# Side-chain substitutions in a minibinder against a Lentinula Orf172 domain protein

The surface covered by the binder spanned the target's largely nonpolar C-terminal helix, a short strand with exposed backbone, and an acidic loop near the N terminus. The target was a Bacteriophage T5 Orf172 DNA-binding domain-containing protein from Lentinula, possibly a single domain of it, and the binder was a 94-residue minibinder.

Target sequence: MRRSSGELQQRYDMREIRVISDADGPGYLYAYVDGDFWKVGMSNDSVRRQEEWDKECPCSWRKWFPPIRVANRRRAESLAHLLLEMECLDRPRIYCQNCQRAHIEKFVFYGPLHIVWTTIVYPIFLRAAVS

Starting binder sequence: MEGLTPRERRREERRLKRRAKLLKERLEGFKEHYEKAKKEFKAYVAAADRQPVSRERFMRAYRLLKLALKGYPKKQRETKRQIRETKRRLRQFN

Predicted complex (target, then binder):
Amino acid sequence: MRRSSGELQQRYDMREIRVISDADGPGYLYAYVDGDFWKVGMSNDSVRRQEEWDKECPCSWRKWFPPIRVANRRRAESLAHLLLEMECLDRPRIYCQNCQRAHIEKFVFYGPLHIVWTTIVYPIFLRAAVS
Amino acid sequence: MEGLTPRERRREERRLKRRAKLLKERLEGFKEHYEKAKKEFKAYVAAADRQPVSRERFMRAYRLLKLALKGYPKKQRETKRQIRETKRRLRQFN
């Protein structure tokens, strides 16, 4: 089922008003890109999370972007994914031979990586972090 | 509170203490992010003529940053209110 921008906006608005869970807490939003495939995730330790990704699902051309600290890492990730889906060109399902799972949290953006970061991903991170 | 054993009351008190600490950390985070977001917004606007992107993409990023700036004070106020409420509940255990 394809999700329209209107549906995604409605889901975002509904999630934004949810009470923040006591199980949620401080952490980081992180991002990396493998070619045109951007991955956004959350962690309470961004350095360790980066090491885990590079070890378990290596990619020699992967570029990591600076993580941002957020107050509610799970909420921020959930909201960021909705915003990214609204802006992305595609949501590919990438099968990973290393972990034998389909990675569905990937977003396609074309263009110079620093421009995608500064004009799409980072503004989304800041918007999601305050929500 | 009503119907709680002494052990259940101590558990609830500890839960509220953890919540108050979590909320204070959240407030500090929102304050820090607000200062960073203000700096980034000013830089983004100042570089408007030098952005190598379409006007449409620039305006979308601009709107997202502006919404973030409007959101941080609101979240700070909301978090402060939650802290006051949690502290009020904790006074019932003293």

The binder's first helix ran from target D22 in the loop, past target R69 and A71, to the C-terminal helix. Its second helix followed that target helix from T119 to V130.

Every structure and effect described here came from computational prediction, and none was measured. Each design was made from, and compared with, the best one so far, called the parent sequence.

## Design 1: F30V and E32D

In the first helix, F30 rested against target A71, and E32 formed a salt bridge with target R69. With both shortened, the design was predicted to bind more weakly and was set aside. Neither new side chain could be placed reliably, so the model offered no structural explanation.

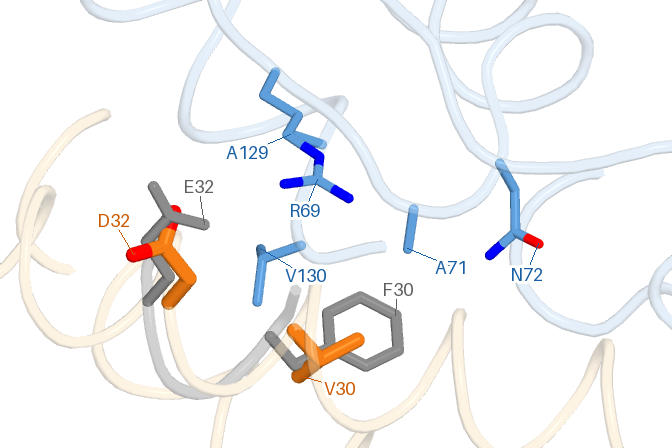
F30V and E32D near target R69, A71 and N72, with old side chains in gray, new ones in orange and target residues in blue. Throughout, dashed lines are the polar contacts of just the one model drawn; the discussion ignores those that don't recur across predictions.

## Design 2: E40F

E40, farther along the first helix, lay against target Y122 and L126. Phenylalanine here produced a large predicted gain, and this design became the parent sequence. The ring kept both neighbors and added target T118, while binder Y44 reached target T119. An aromatic ring probably suited this nonpolar patch better than a carboxylate, which is costly to shield from water.

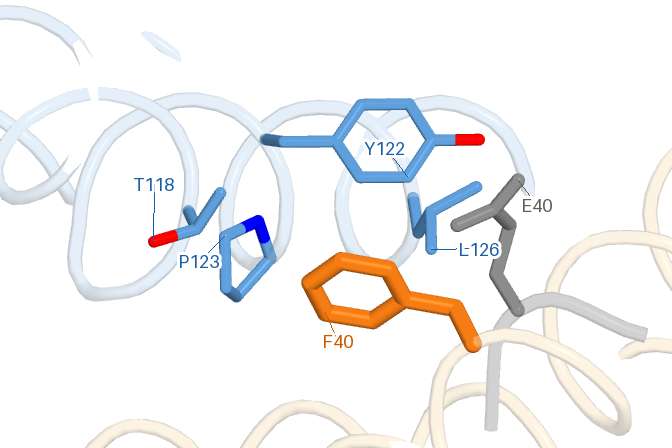
E40F beside target T118, Y122, P123 and L126.

## Design 3: K75S

K75, in the second helix, leaned on target V130. The serine variant was predicted to bind far more weakly, so lysine stayed. Serine made a hydrogen bond to the backbone of target V130, which apparently could not replace the packing of lysine's long side chain. Binder Y44 also lost its contact with target T119.

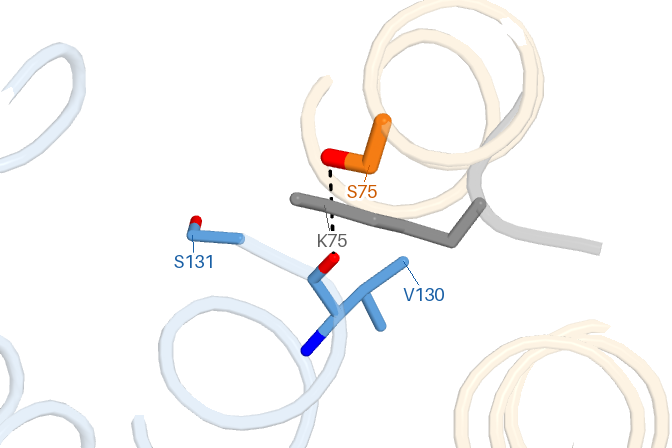
K75S beside target V130 and S131.

## Design 4: G29V and F30Y

In the parent's first helix, G29 had no consistent partner, and F30 now touched target V130. The paired substitutions were predicted to improve binding, and both were carried forward. V29 settled against target R69, V70 and A71, while Y30 met target A71 and hydrogen-bonded to target N72. Added packing, the new hydroxyl and removal of a flexible glycine could each have helped, but their effects were not separated.

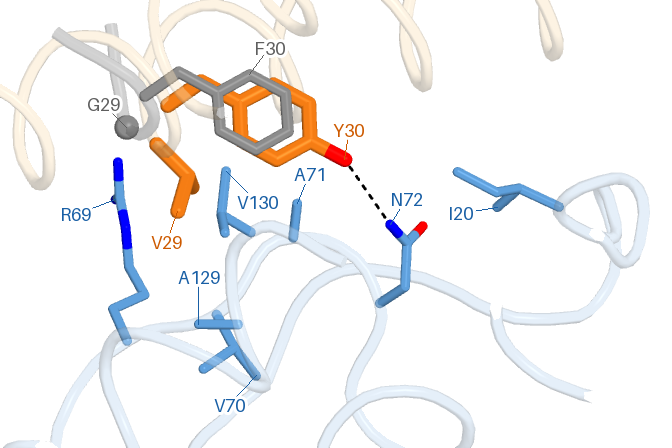
G29V and F30Y with target R69, V70, A71, N72 and V130.

## Design 5: V29D and A37S

V29 covered target R69, V70 and A71, and A37, two turns along, grazed target L126. This polar pair was computed to be unfavorable and was dropped. D29 gained a salt bridge to target R69 and a hydrogen bond to the backbone of target A71, but lost target V70; S37 remained marginal. The new bonds may not have repaid the cost of partly burying a charge, although serine could also have weakened the helix.

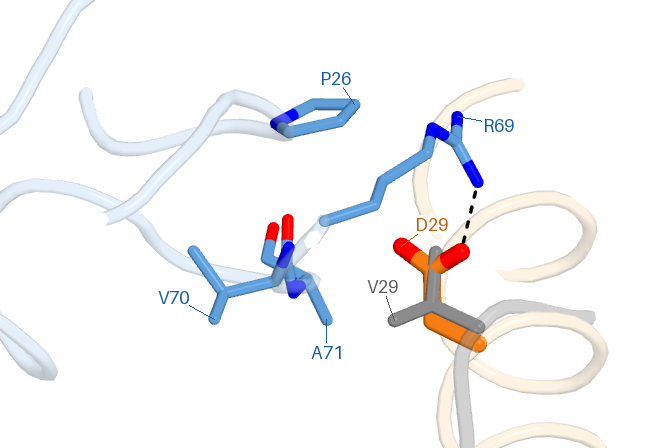
V29D with target P26, R69, V70 and A71.

## Design 6: L65Y

L65, in the second helix, sat against target P123. Tyrosine was predicted to be tolerated, with no clear gain, and the parent sequence stood. The ring touched target Y122, P123 and L126, and the residue hydrogen-bonded to the backbone of target T118. Losses elsewhere, at target P26 and T119, may have offset these additions.

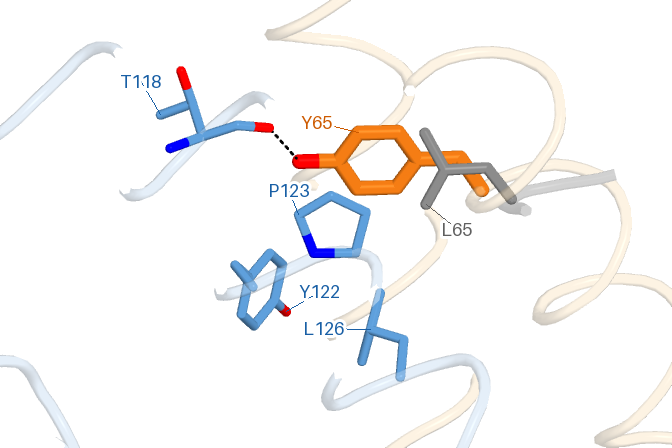
L65Y among target T118, Y122, P123 and L126.

## Design 7: V29M

Methionine replaced the valine lying over target R69, V70 and A71. Predicted binding was essentially unchanged, so valine was retained. M29 touched the same residues, suggesting that a compact nonpolar side chain already covered what this spot had to offer.

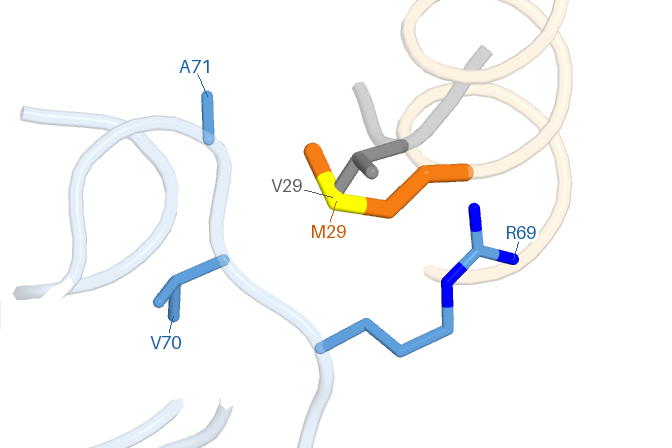
V29M against target R69, V70 and A71.

## Design 8: Y30E and L64E

Y30 engaged target A71 and N72, while L64, in the second helix, lay against target I124 and R127. The two glutamates were predicted to impair binding and were not kept. E30 only brushed target A71, with no hydrogen bond to target N72. E64 skimmed target P123 and R127 without forming a salt bridge. Lost packing at either position could have accounted for the result.

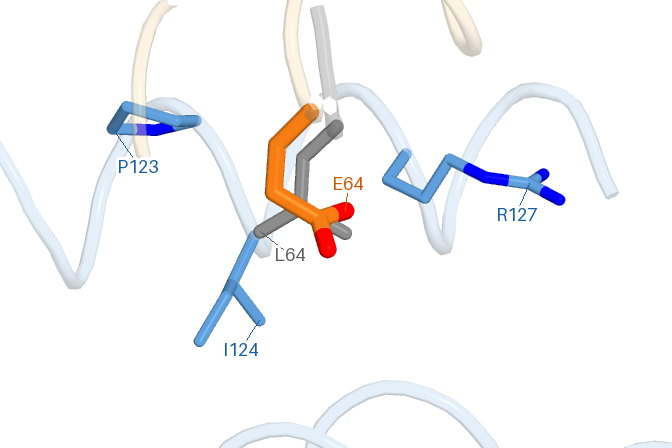
L64E near target P123, I124 and R127.

## Design 9: A68L

The methyl group of A68, in the second helix, contacted target L126. Leucine brought a large predicted loss, leaving the parent sequence in place. L68 reached target L126 and R127, but binder L64 lost target I124 and binder L67 lost target R127. Leucine may have disturbed its neighbors' fit, though the contacts did not fully explain so large an effect.

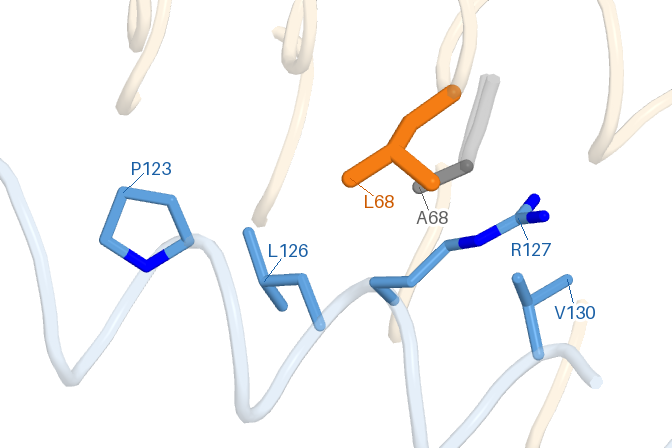
A68L with target P123, L126, R127 and V130.

## Design 10: L65Q

Here the leucine resting on target P123 became a polar glutamine. The substitution was computed to be neutral and was not adopted. Q65 still lay against the proline. Together with the tyrosine variant, this suggested that the contact made few demands on side-chain chemistry.

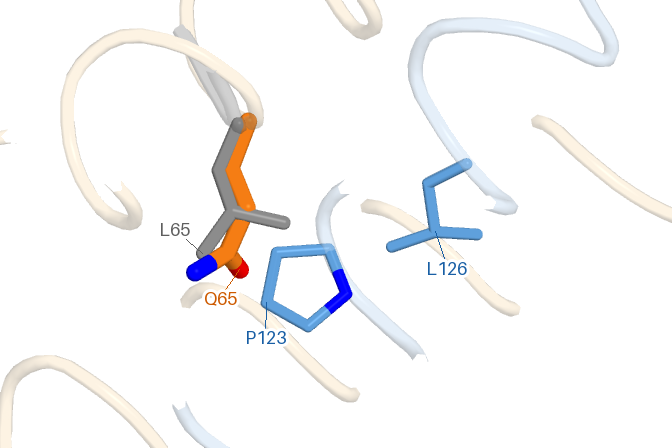
L65Q beside target P123 and L126.

## Design 11: H33E and A68W

H33, in the first helix, touched target I68 and R69 and hydrogen-bonded to the latter's backbone; binder A68 met target L126. This design was predicted to bind more tightly and became the parent sequence. E33 preserved the backbone bond and packing at target R69, while W68 spread across target L126, R127 and V130.

The broad indole may have covered the helix well, and an acid near an arginine may have helped, although no salt bridge appeared. Neither substitution was tested alone. Still, bulk by itself no longer seemed an adequate explanation for the result with leucine.

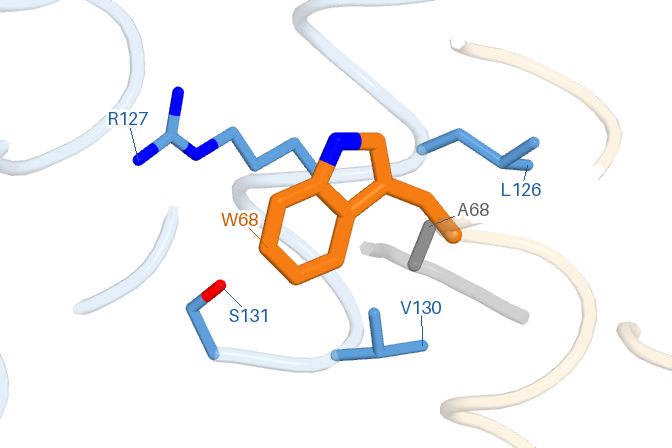
A68W with target L126, R127, V130 and S131.

## Design 12: R26K

R26, in the first helix, hydrogen-bonded to target N72 and the backbone of target S21 and D24, and also touched target A71. Lysine left predicted binding about the same, and arginine stayed. K26 lost the bond to target S21 but kept the others and added contact with target P26. Either long, basic side chain seemed able to bridge these loops.

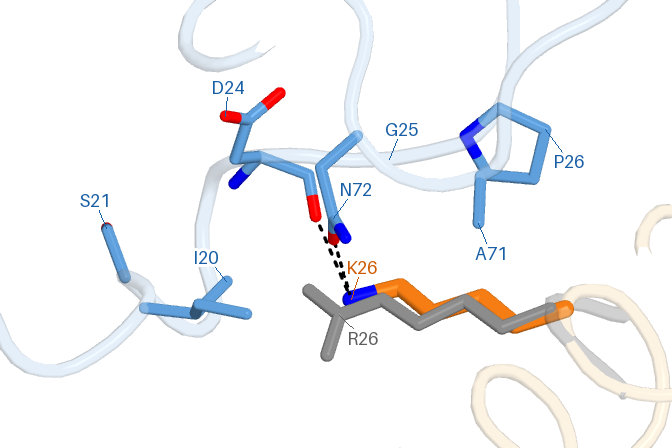
R26K among target S21, D24, P26, A71 and N72.

## Design 13: R15H

R15, early in the first helix, formed a salt bridge with target D22. Histidine was predicted to be tolerated, without displacing the parent sequence. H15 hardly reached the aspartate, so this bridge appeared dispensable, perhaps because binder R19 paired with the same residue.

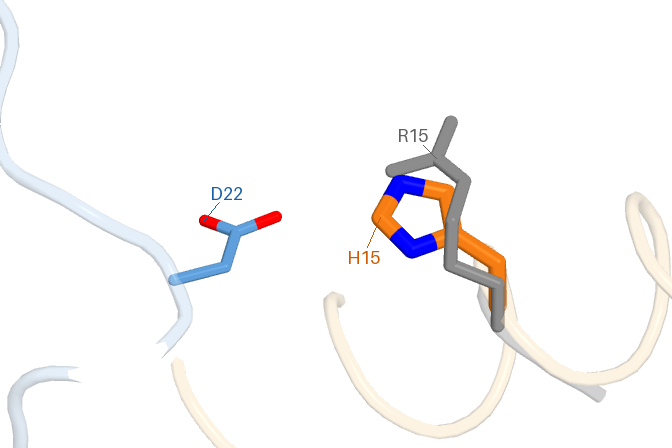
R15H near target D22.

## Design 14: A47S and W68V

A47, late in the first helix, had no regular target contact, whereas W68 covered target L126, R127 and V130. The pair made no appreciable difference to predicted binding and was not carried forward. S47 remained unengaged, and V68 held target L126 and R127 but not V130. New packing by binder R57, A61 and L64 may have compensated. Tryptophan thus seemed unnecessary in this background, another reason not to credit it alone for the earlier gain.

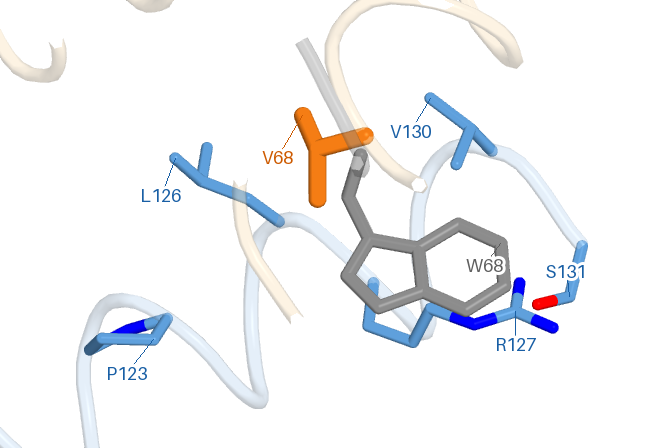
W68V with target P123, L126, R127 and V130.

## Design 15: A61Y

A61, in the second helix, sat against target T119. Tyrosine was predicted to be damaging, so alanine remained. Y61 found no additional partner, while binder R57 lost its hydrogen bond and packing with target T119, and binder R60 lost its salt bridge to target E87. The ring probably propped apart helices that alanine had allowed to approach closely.

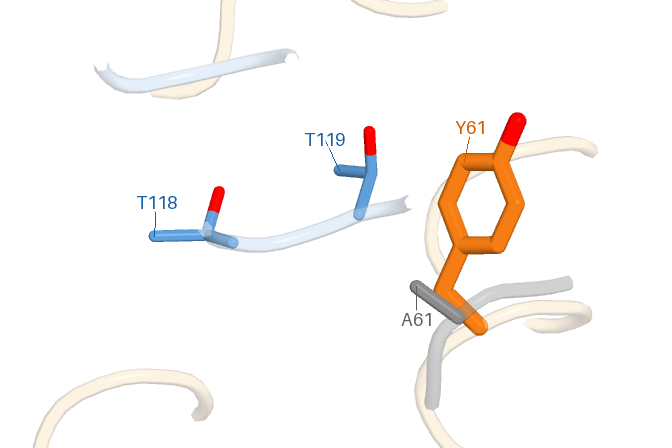
A61Y beside target T118 and T119.

## Design 16: R19H and E33V

In the first helix, R19 formed a salt bridge with target D22, and E33 bonded to the backbone of target R69. Replacing both gave a predicted loss, and neither substitution was kept. H19 held target D22 by a hydrogen bond instead, while V33 left the strand for target L126, A129 and V130. Binder R26 also lost its backbone bonds to target S21 and D24. The polar network along this helix had probably loosened, through either substitution or both.

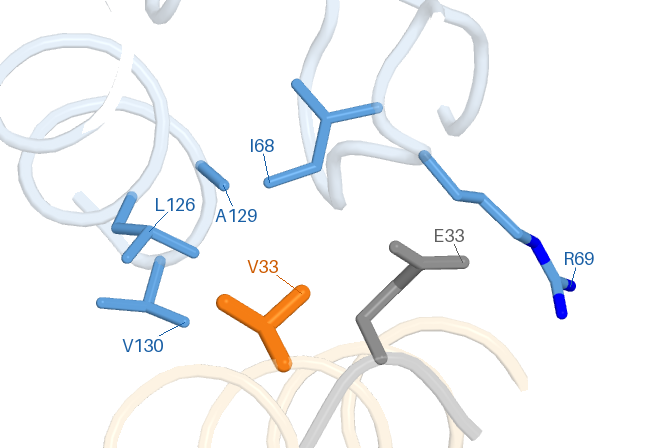
E33V with target I68, R69, L126, A129 and V130.

## The resulting design: G29V, F30Y, H33E, E40F and A68W

Design 11 ranked best in the series. It was predicted to bind far more tightly than the starting sequence, with a confidently modelled interface.

Final binder sequence: MEGLTPRERRREERRLKRRAKLLKERLEVYKEEYEKAKKFFKAYVAAADRQPVSRERFMRAYRLLKLWLKGYPKKQRETKRQIRETKRRLRQFN

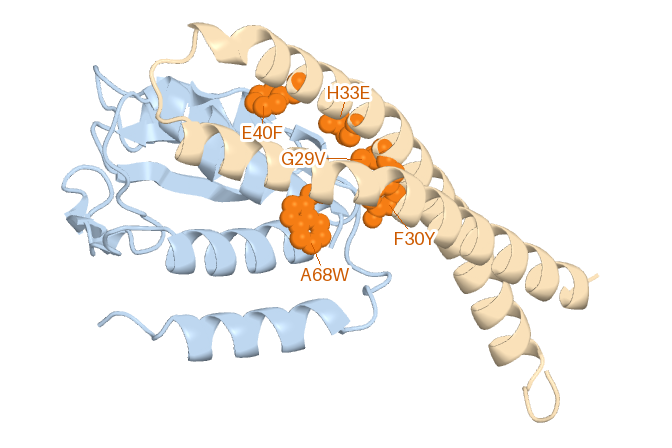
The whole final complex, with the target in pale blue, the binder in pale orange and the side chains that differ from the start as orange spheres.

## What this target wanted from a binder

Along the target's C-terminal helix, the predictions favored nonpolar coverage. The clearest cases were phenylalanine at binder position 40, against target T118 and Y122, and the long lysine at 75, against target V130. They also favored a small residue at binder position 61, whereas 65 accepted leucine, tyrosine or glutamine. Position 68 accommodated tryptophan or valine alongside binder E33, but leucine alongside H33 was computed to be strongly unfavorable.

At the target's strand and loops, the predictions favored valine or methionine at binder position 29, tyrosine at 30, and a residue at 33 able to hydrogen-bond to the backbone of target R69. Arginine or lysine served at 26, and arginine at 19 paired with target D22. Much of this evidence came from paired substitutions, so the individual preferences were less certain.

The predictions argued against serine at binder position 75, a bulky ring at 61 and, more tentatively, acidic side chains at the packing positions 29, 30 and 64. A new hydrogen bond or salt bridge brought no predicted gain where it came at the expense of existing packing.